# Mutational analysis of a nanobody against a DUF4265 domain-containing protein

The target was a DUF4265 domain-containing protein from a Candidatus Lokiarchaeota archaeon.

Target sequence: MNMEKIASHFNGKLYDRDAVKKWDLPDGIEERLDLDSYDYYFLSTSVEKQQQHGEKHIHFSIYPTRFNTVYLLQVETPTILPELLHNTLEILKNSNFDIITSTGFCTRENICYFGIFYSVPEEIEPGNILSQVKKLDNVDEAIIFRYSCEGCFKE

Starting nanobody, numbered sequentially rather than by an antibody scheme: QVQLQESGGGLVQPGGSLRLSCIASGRTFSINEIGWFRQVPGKERTFVSGINTVSDSPYYVNSVKGRFTISRDRAKNTVYLQMNSLKPEDTAVYYCAALGANTKKIYWGQGTQVTVSS

All structures and binding effects described here were predicted by a model, and experiments might show otherwise.

## The CDR loops near target E150

The first mutant was F29→L + G35→R + N52→R. In the starting binder, F29 lay against target E150, G35 grazed target M3, and N52 hydrogen-bonded to the backbone of target I144. Predicted affinity fell, and the complex could not be modelled reliably. Arginine may have been too large for either of the small sites it entered, although the three mutations could not be assessed separately.

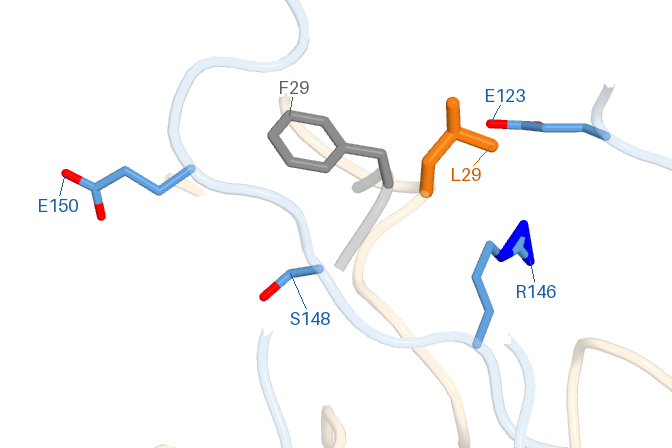
F29→L is shown near target E123, R146, S148 and E150, with the old side chain in gray, the new one in orange and target residues in blue. Dashes in these pictures mark polar contacts in a single prediction; the text counts only contacts that most of the models share.

F29→G + T53→S removed the binder's ring beside target E150 and trimmed a threonine that only brushed target R146. The pair was expected to reduce affinity, and no dependable binding mode emerged. Glycine offers no side chain for packing and makes a loop more flexible, either of which might have unsettled CDR1.

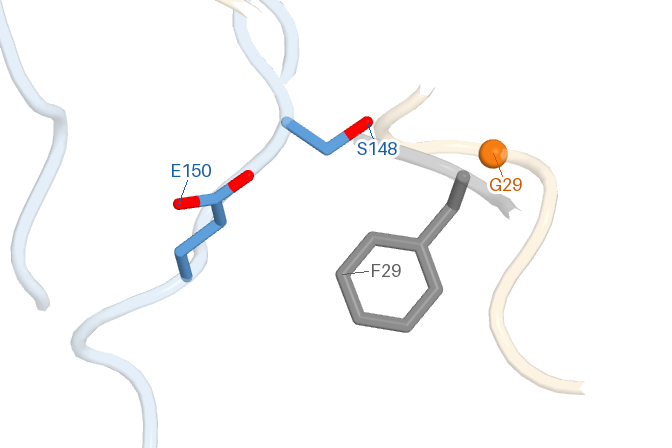
F29→G is shown with target S148 and E150.

In CDR3, N102→L replaced an asparagine in light contact with target G12, K13, Y147, S148 and E150. Predicted affinity dropped, leaving the binder's placement uncertain. Such faint contacts explained little, though this largely polar patch may be a poor setting for leucine. The starting design remained the parent sequence.

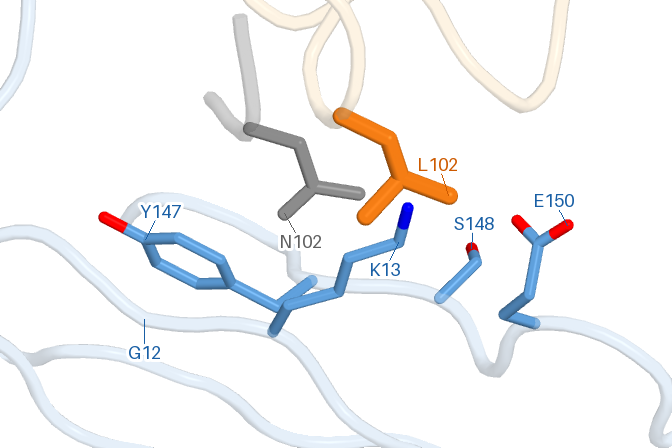
N102→L is shown among target G12, K13, Y147, S148 and E150.

## Target I6 and the I144–R146 strand

E33→D shortened a CDR1 glutamate that rested against target I6 and F145. This mutation was expected to enhance affinity, and the mutant became the parent sequence. D33 made only glancing contact with target M3 and I6, and the binder shifted. Its I31 backbone gained a hydrogen bond to target R146, N32 gained one to the target I144 backbone, and F37 reached target E4. Meanwhile, binder V54 lost its packing with target F145, as did binder Y59 with target E141 and I143. The shorter side chain probably drew a charge away from a hydrophobic surface and let CDR1 settle along the strand.

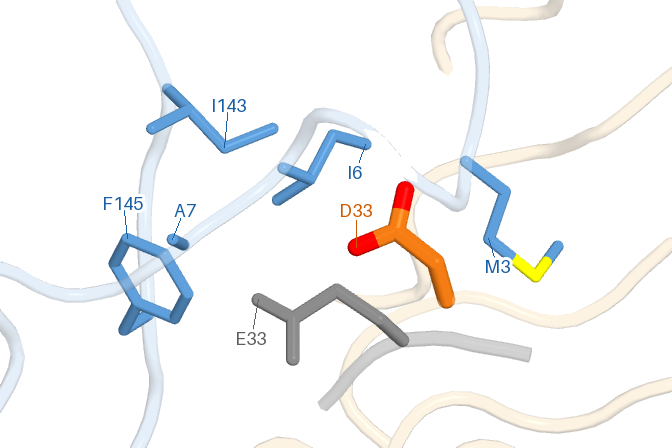
E33→D is shown with target M3, I6, A7, I143 and F145.

S30→T + I34→T + N52→D was made on this new parent sequence. There, S30 hydrogen-bonded to target E150, I34 scarcely reached target M3, and N52 retained its bond to the target I144 backbone. Predicted affinity fell sharply, with no trustworthy model of the complex. Aspartate lacks the hydrogen-bond donor of asparagine, which could matter against a backbone, but the two threonines may also have contributed.

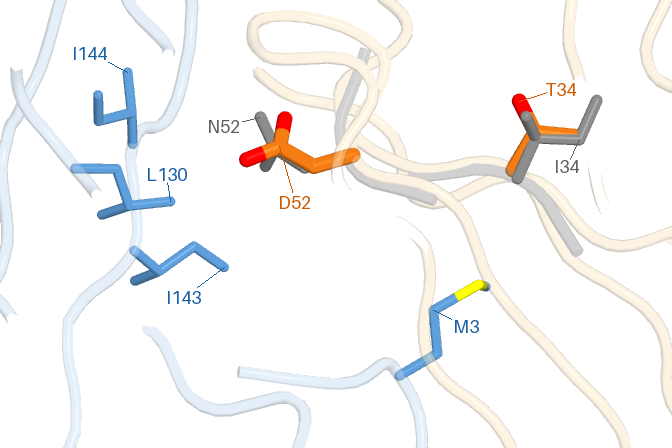
N52→D and I34→T are shown with target M3, L130, I143 and I144.

N32→H exchanged a binder residue that hydrogen-bonded to the backbone of target I144 and R146 and lay against target F145. The mutation was expected to reduce affinity greatly, and the binding mode was unresolved. With the neighbouring residues of this parent sequence in place, the larger ring may have been unable to reproduce the bonding geometry of the amide.

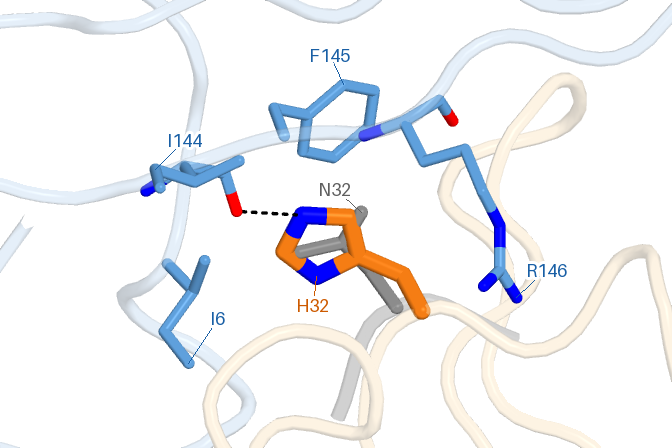
N32→H is shown with target I6, I144, F145 and R146.

R27→K + N52→D altered the binder's salt bridge to target E150 and its CDR2 hydrogen bond to the target I144 backbone. A steep fall in predicted affinity followed, again without a reliable complex. Lysine preserves the positive charge, so suspicion fell more on D52, which both this mutant and the earlier triple mutant carried. It was never tested alone, however.

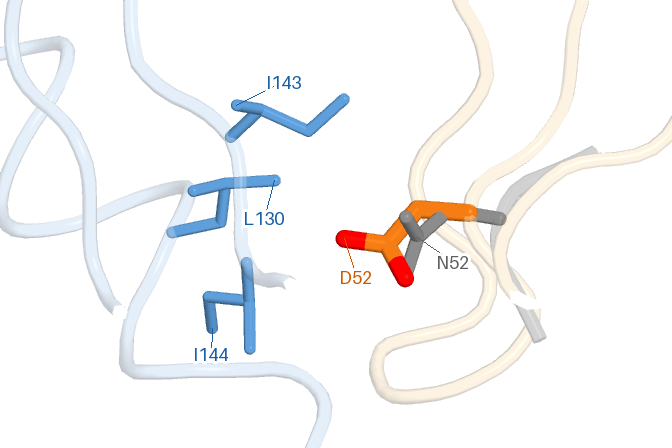
N52→D is shown with target L130, I143 and I144.

S30→N + V54→I + L99→K spanned all three CDRs. S30 had hydrogen-bonded to target E150, V54 had nestled against target Y71, I144 and R146, and L99 had covered target M3 and I6. Predicted affinity fell substantially.

In the shifted complex, N30 merely skimmed target S148, whereas I54 added contacts with target P126 and F145. K99 stayed against target M3 and hydrogen-bonded to the backbone of M3, E4 and I6. Binder F29 reached target F153, and binder D33 and Y59 met target M3, but T53 lost its hydrogen bond to target R146 and I106 left target M3. Placing a charge on a hydrophobic patch may have cost more than the added contacts returned.

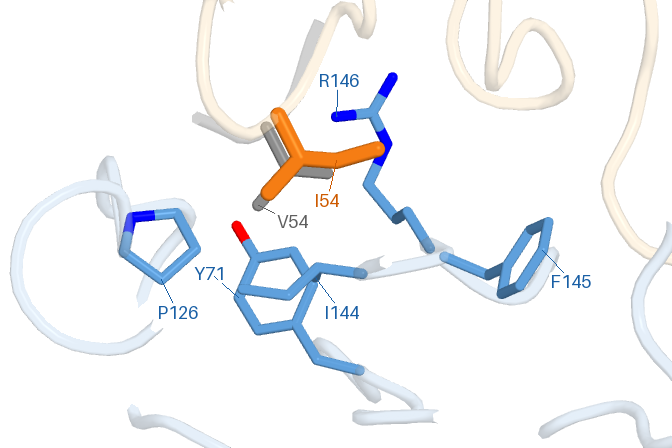
V54→I is shown with target Y71, P126, I144, F145 and R146.

## The target N-terminus and flanking loops

R27→T + Y59→M replaced the binder arginine paired with target E150 and the tyrosine lying against target M1 and I6. Together they were expected to reduce affinity considerably, and the binder could not be placed with confidence. Threonine cannot form the salt bridge, and a flexible methionine may be a poor substitute for a flat ring. Either could have been responsible.

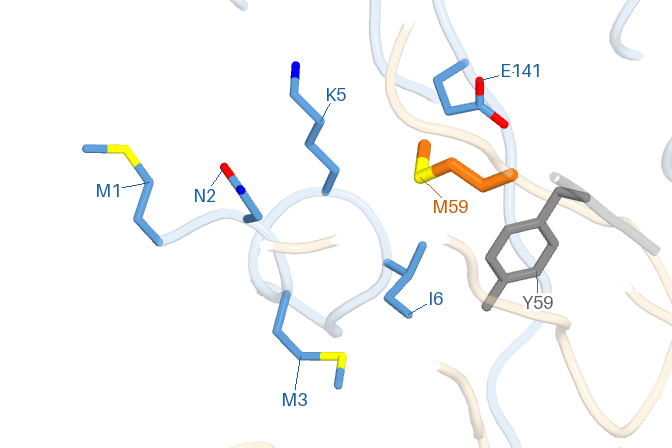
Y59→M is shown with target M1, N2, M3, K5, I6 and E141.

Y59→M + I106→A changed two binder residues facing the target's N-terminus, where Y59 met M1 and I6 and I106 met M3 and E4. Predicted affinity again dropped steeply, and no credible complex was obtained. Both mutations plausibly thinned the hydrophobic cover over this region. Methionine at position 59 had now accompanied two large losses, though always with another mutation.

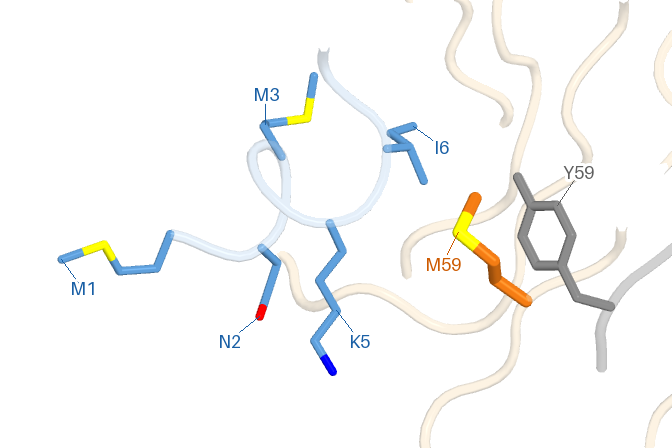
Y59→M is shown with target M1, N2, M3, K5 and I6.

In S30→Y + Y59→F, the serine bonded to target E150 became aromatic, and the tyrosine against target M1 and I6 lost its hydroxyl. The combination was expected to reduce affinity.

Y30 spread across target R146, Y147, S148 and C149 and hydrogen-bonded to the C149 backbone, but F59 kept no stable contact. As the binder moved, F29 met target R146, D33 met target I6 and A101 met target Y147. The hydrogen bonds from binder I31 to target R146 and from binder N32 to target I144 disappeared, along with packing between binder F37 and target E4. These losses may have outweighed the reach of the new tyrosine.

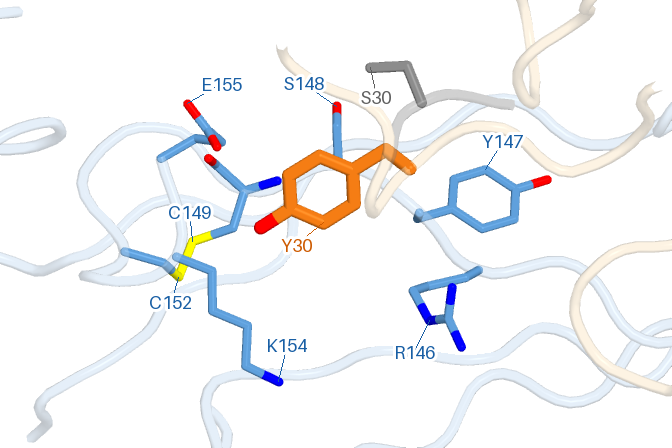
S30→Y is shown with target R146, Y147, S148, C149, C152, K154 and E155.

N32→V + L99→Y + K104→Y affected the binder asparagine bonded to the target I144 and R146 backbone, the leucine against target M3 and I6, and the lysine beside target S8. The fall in predicted affinity was large, and the arrangement of the chains was uncertain. Valine has no side-chain hydrogen-bonding group, and two added rings may have crowded CDR3 against the target's N-terminal region.

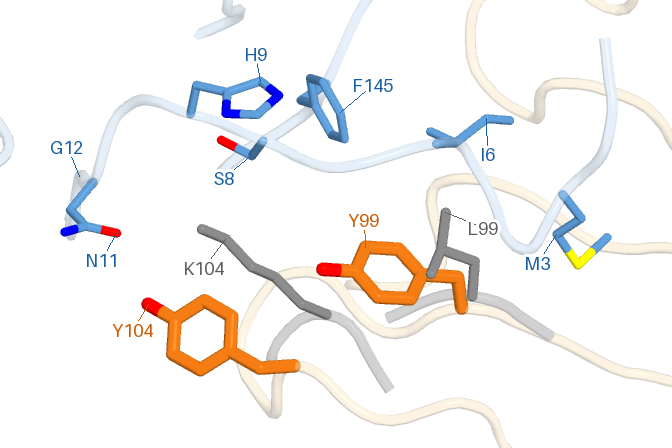
K104→Y and L99→Y are overlaid on the parent sequence's pose, with target M3, I6, S8, H9, N11, G12 and F145.

## CDR2 and CDR3 around target R146

T53→E + A101→D + K104→T made the binder more acidic. Previously, T53 had hydrogen-bonded to target R146, A101 had brushed the same residue, and K104 had rested on target S8. Predicted affinity declined.

E53 formed a salt bridge with target R146, D101 hydrogen-bonded to target S148, and T104 lay against target N11. The binder shifted, bringing N52 onto target I143 and V54 onto target P126 but breaking the bond from N32 to the target I144 backbone. The new polar pairings perhaps failed to repay that loss and the cost of removing water from two carboxylates.

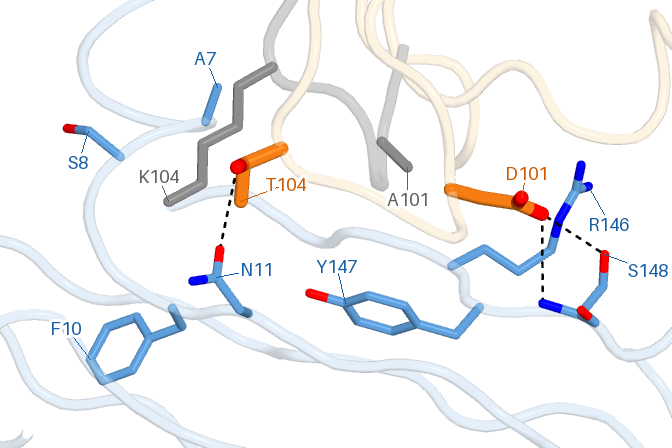
K104→T and A101→D are shown with target A7, S8, F10, N11, R146, Y147 and S148.

V54→G deleted the binder side chain seated among target Y71, I144 and R146. This single mutation was expected to reduce affinity markedly, and it yielded no reliable binding mode. Valine probably filled a small hydrophobic recess that glycine left empty, and greater flexibility in CDR2 may have added to the loss.

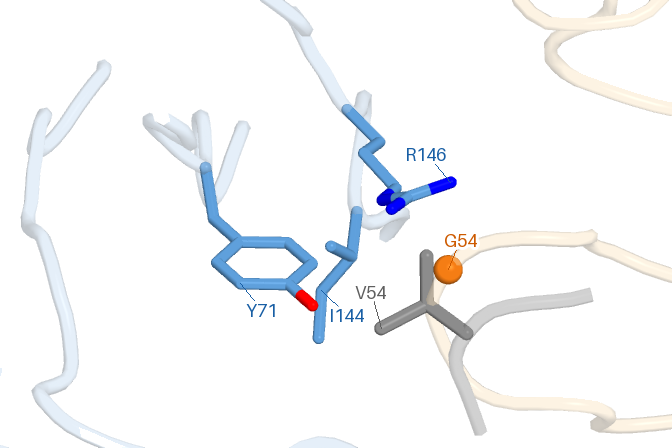
V54→G is shown with target Y71, I144 and R146.

N52→V + T53→D + N102→M replaced binder residues that hydrogen-bonded to the target I144 backbone, hydrogen-bonded to target R146, and lightly touched target Y147 and E150, respectively. Predicted affinity fell a long way, and the interface could not be resolved. Loss of the amide at position 52 was a plausible cause, consistent with the arginine and aspartate mutants, although each of those also carried other changes. The E33→D design was still the parent sequence.

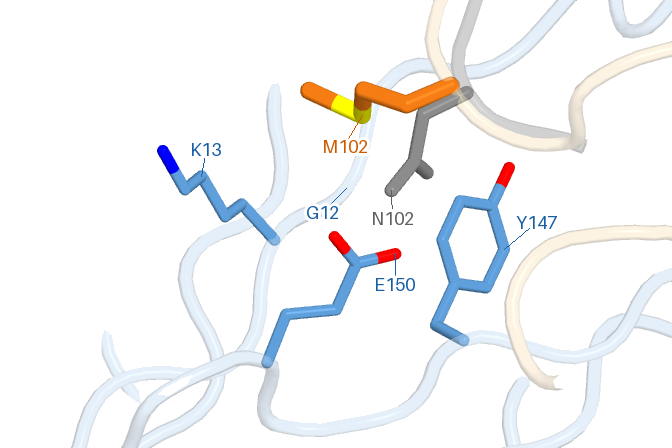
N102→M is overlaid on the parent sequence's pose, with target G12, K13, Y147 and E150.

## CDR1 along target F145–C149

S30→Y + N32→H + D33→L remodelled CDR1. S30 had bonded to target E150, N32 had bonded to the target I144 and R146 backbone while touching F145, and D33 had hardly reached target M3 and I6. Predicted affinity rose, and this mutant became the parent sequence.

Y30 lay along target Y147 and S148 and hydrogen-bonded to the C149 backbone. H32 sat against target F145 and Y147, with hydrogen bonds to target S8 and the R146 backbone, while L33 made hydrophobic contact with target I6. In the shifted complex, binder F29 met target R146, and binder F47 moved from target N2 onto M1 and I6. Binder I31 lost its bond to target R146, and F37 left target E4.

Histidine alone had been strongly unfavourable in the predictions, so its effect evidently depended on its neighbours. Leucine may have suited target I6 better than an acid and allowed a placement that accommodated both rings, but its contribution was not isolated.

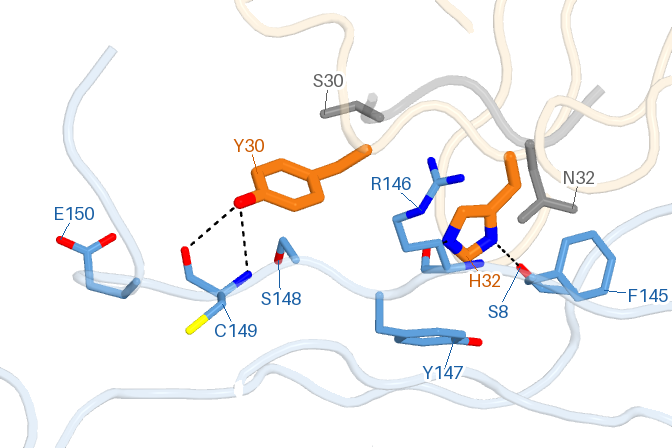
N32→H and S30→Y are shown with target S8, F145, R146, Y147, S148, C149 and E150.

F29→W + Y30→M exchanged the binder phenylalanine against target R146 and the tyrosine that lay along target Y147 and S148 and bonded to the C149 backbone. The pair was expected to enhance affinity and was retained. Both W29 and M30 made only slight contact with target S148, so direct contacts did not explain the gain. A change in the conformation of CDR1 was one possibility.

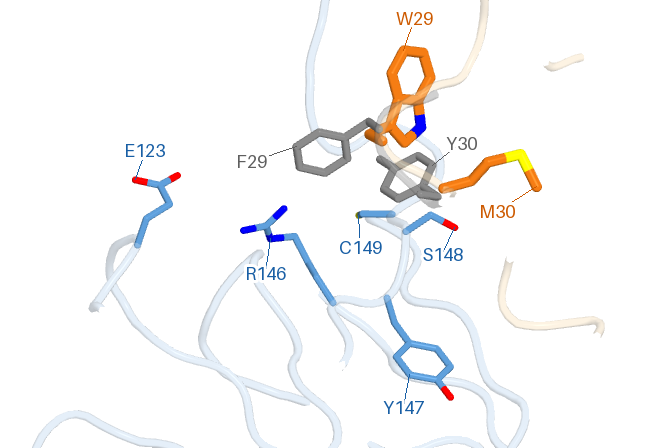
Y30→M and F29→W are shown with target E123, R146, Y147, S148 and C149.

## Requirements of the target surface

This mutant was the best design overall and differed from the start by F29→W + S30→M + N32→H + E33→L. Its predicted affinity was far higher, and its interface was modelled with confidence.

Final sequence: QVQLQESGGGLVQPGGSLRLSCIASGRTWMIHLIGWFRQVPGKERTFVSGINTVSDSPYYVNSVKGRFTISRDRAKNTVYLQMNSLKPEDTAVYYCAALGANTKKIYWGQGTQVTVSS

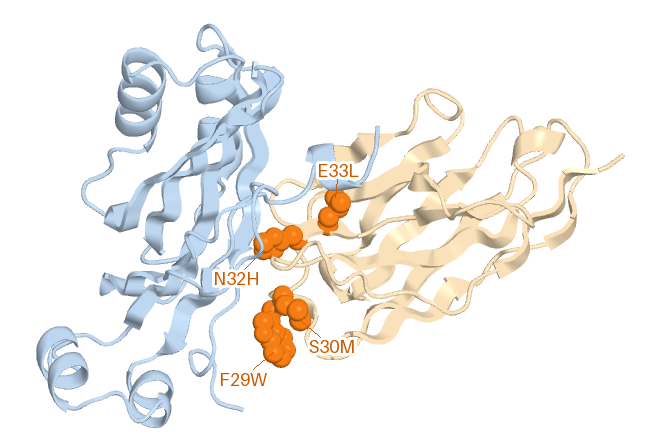
The final complex is shown with the target in pale blue, the binder in pale orange and the side chains that differ from the start as orange spheres.

The predictions favoured hydrophobic cover over target M1, M3 and I6, supplied by binder L33, F37, F47, Y59 and L99. Along target I144–Y147, they favoured a mixture of packing and backbone hydrogen bonds. Binder N52 bonded to target I144, H32 bonded to target R146 while lying against F145 and Y147, and the small A101 also met Y147. Position 54 appeared to need a compact hydrophobic side chain, with valine fitting among target Y71, P126 and I144–R146. At the edge, binder R27 kept its salt bridge to target E150, and tryptophan with methionine was preferred at positions 29 and 30 despite little direct contact.

The predictions argued against glycine at binder position 54, leucine at 102, the long glutamate at 33, and histidine at 32 without accompanying CDR1 changes. Every mutant that replaced N52, Y59, L99 or R27 also had lower predicted affinity, although these positions were changed only in combinations. Two like-charge approaches remained as possible liabilities, binder R27 near target K13 and binder R74 near target R146. Overall, the predictions favoured a binder that covered the target's hydrophobic N-terminus with uncharged side chains and preserved hydrogen bonds to the backbone of the I144–R146 strand.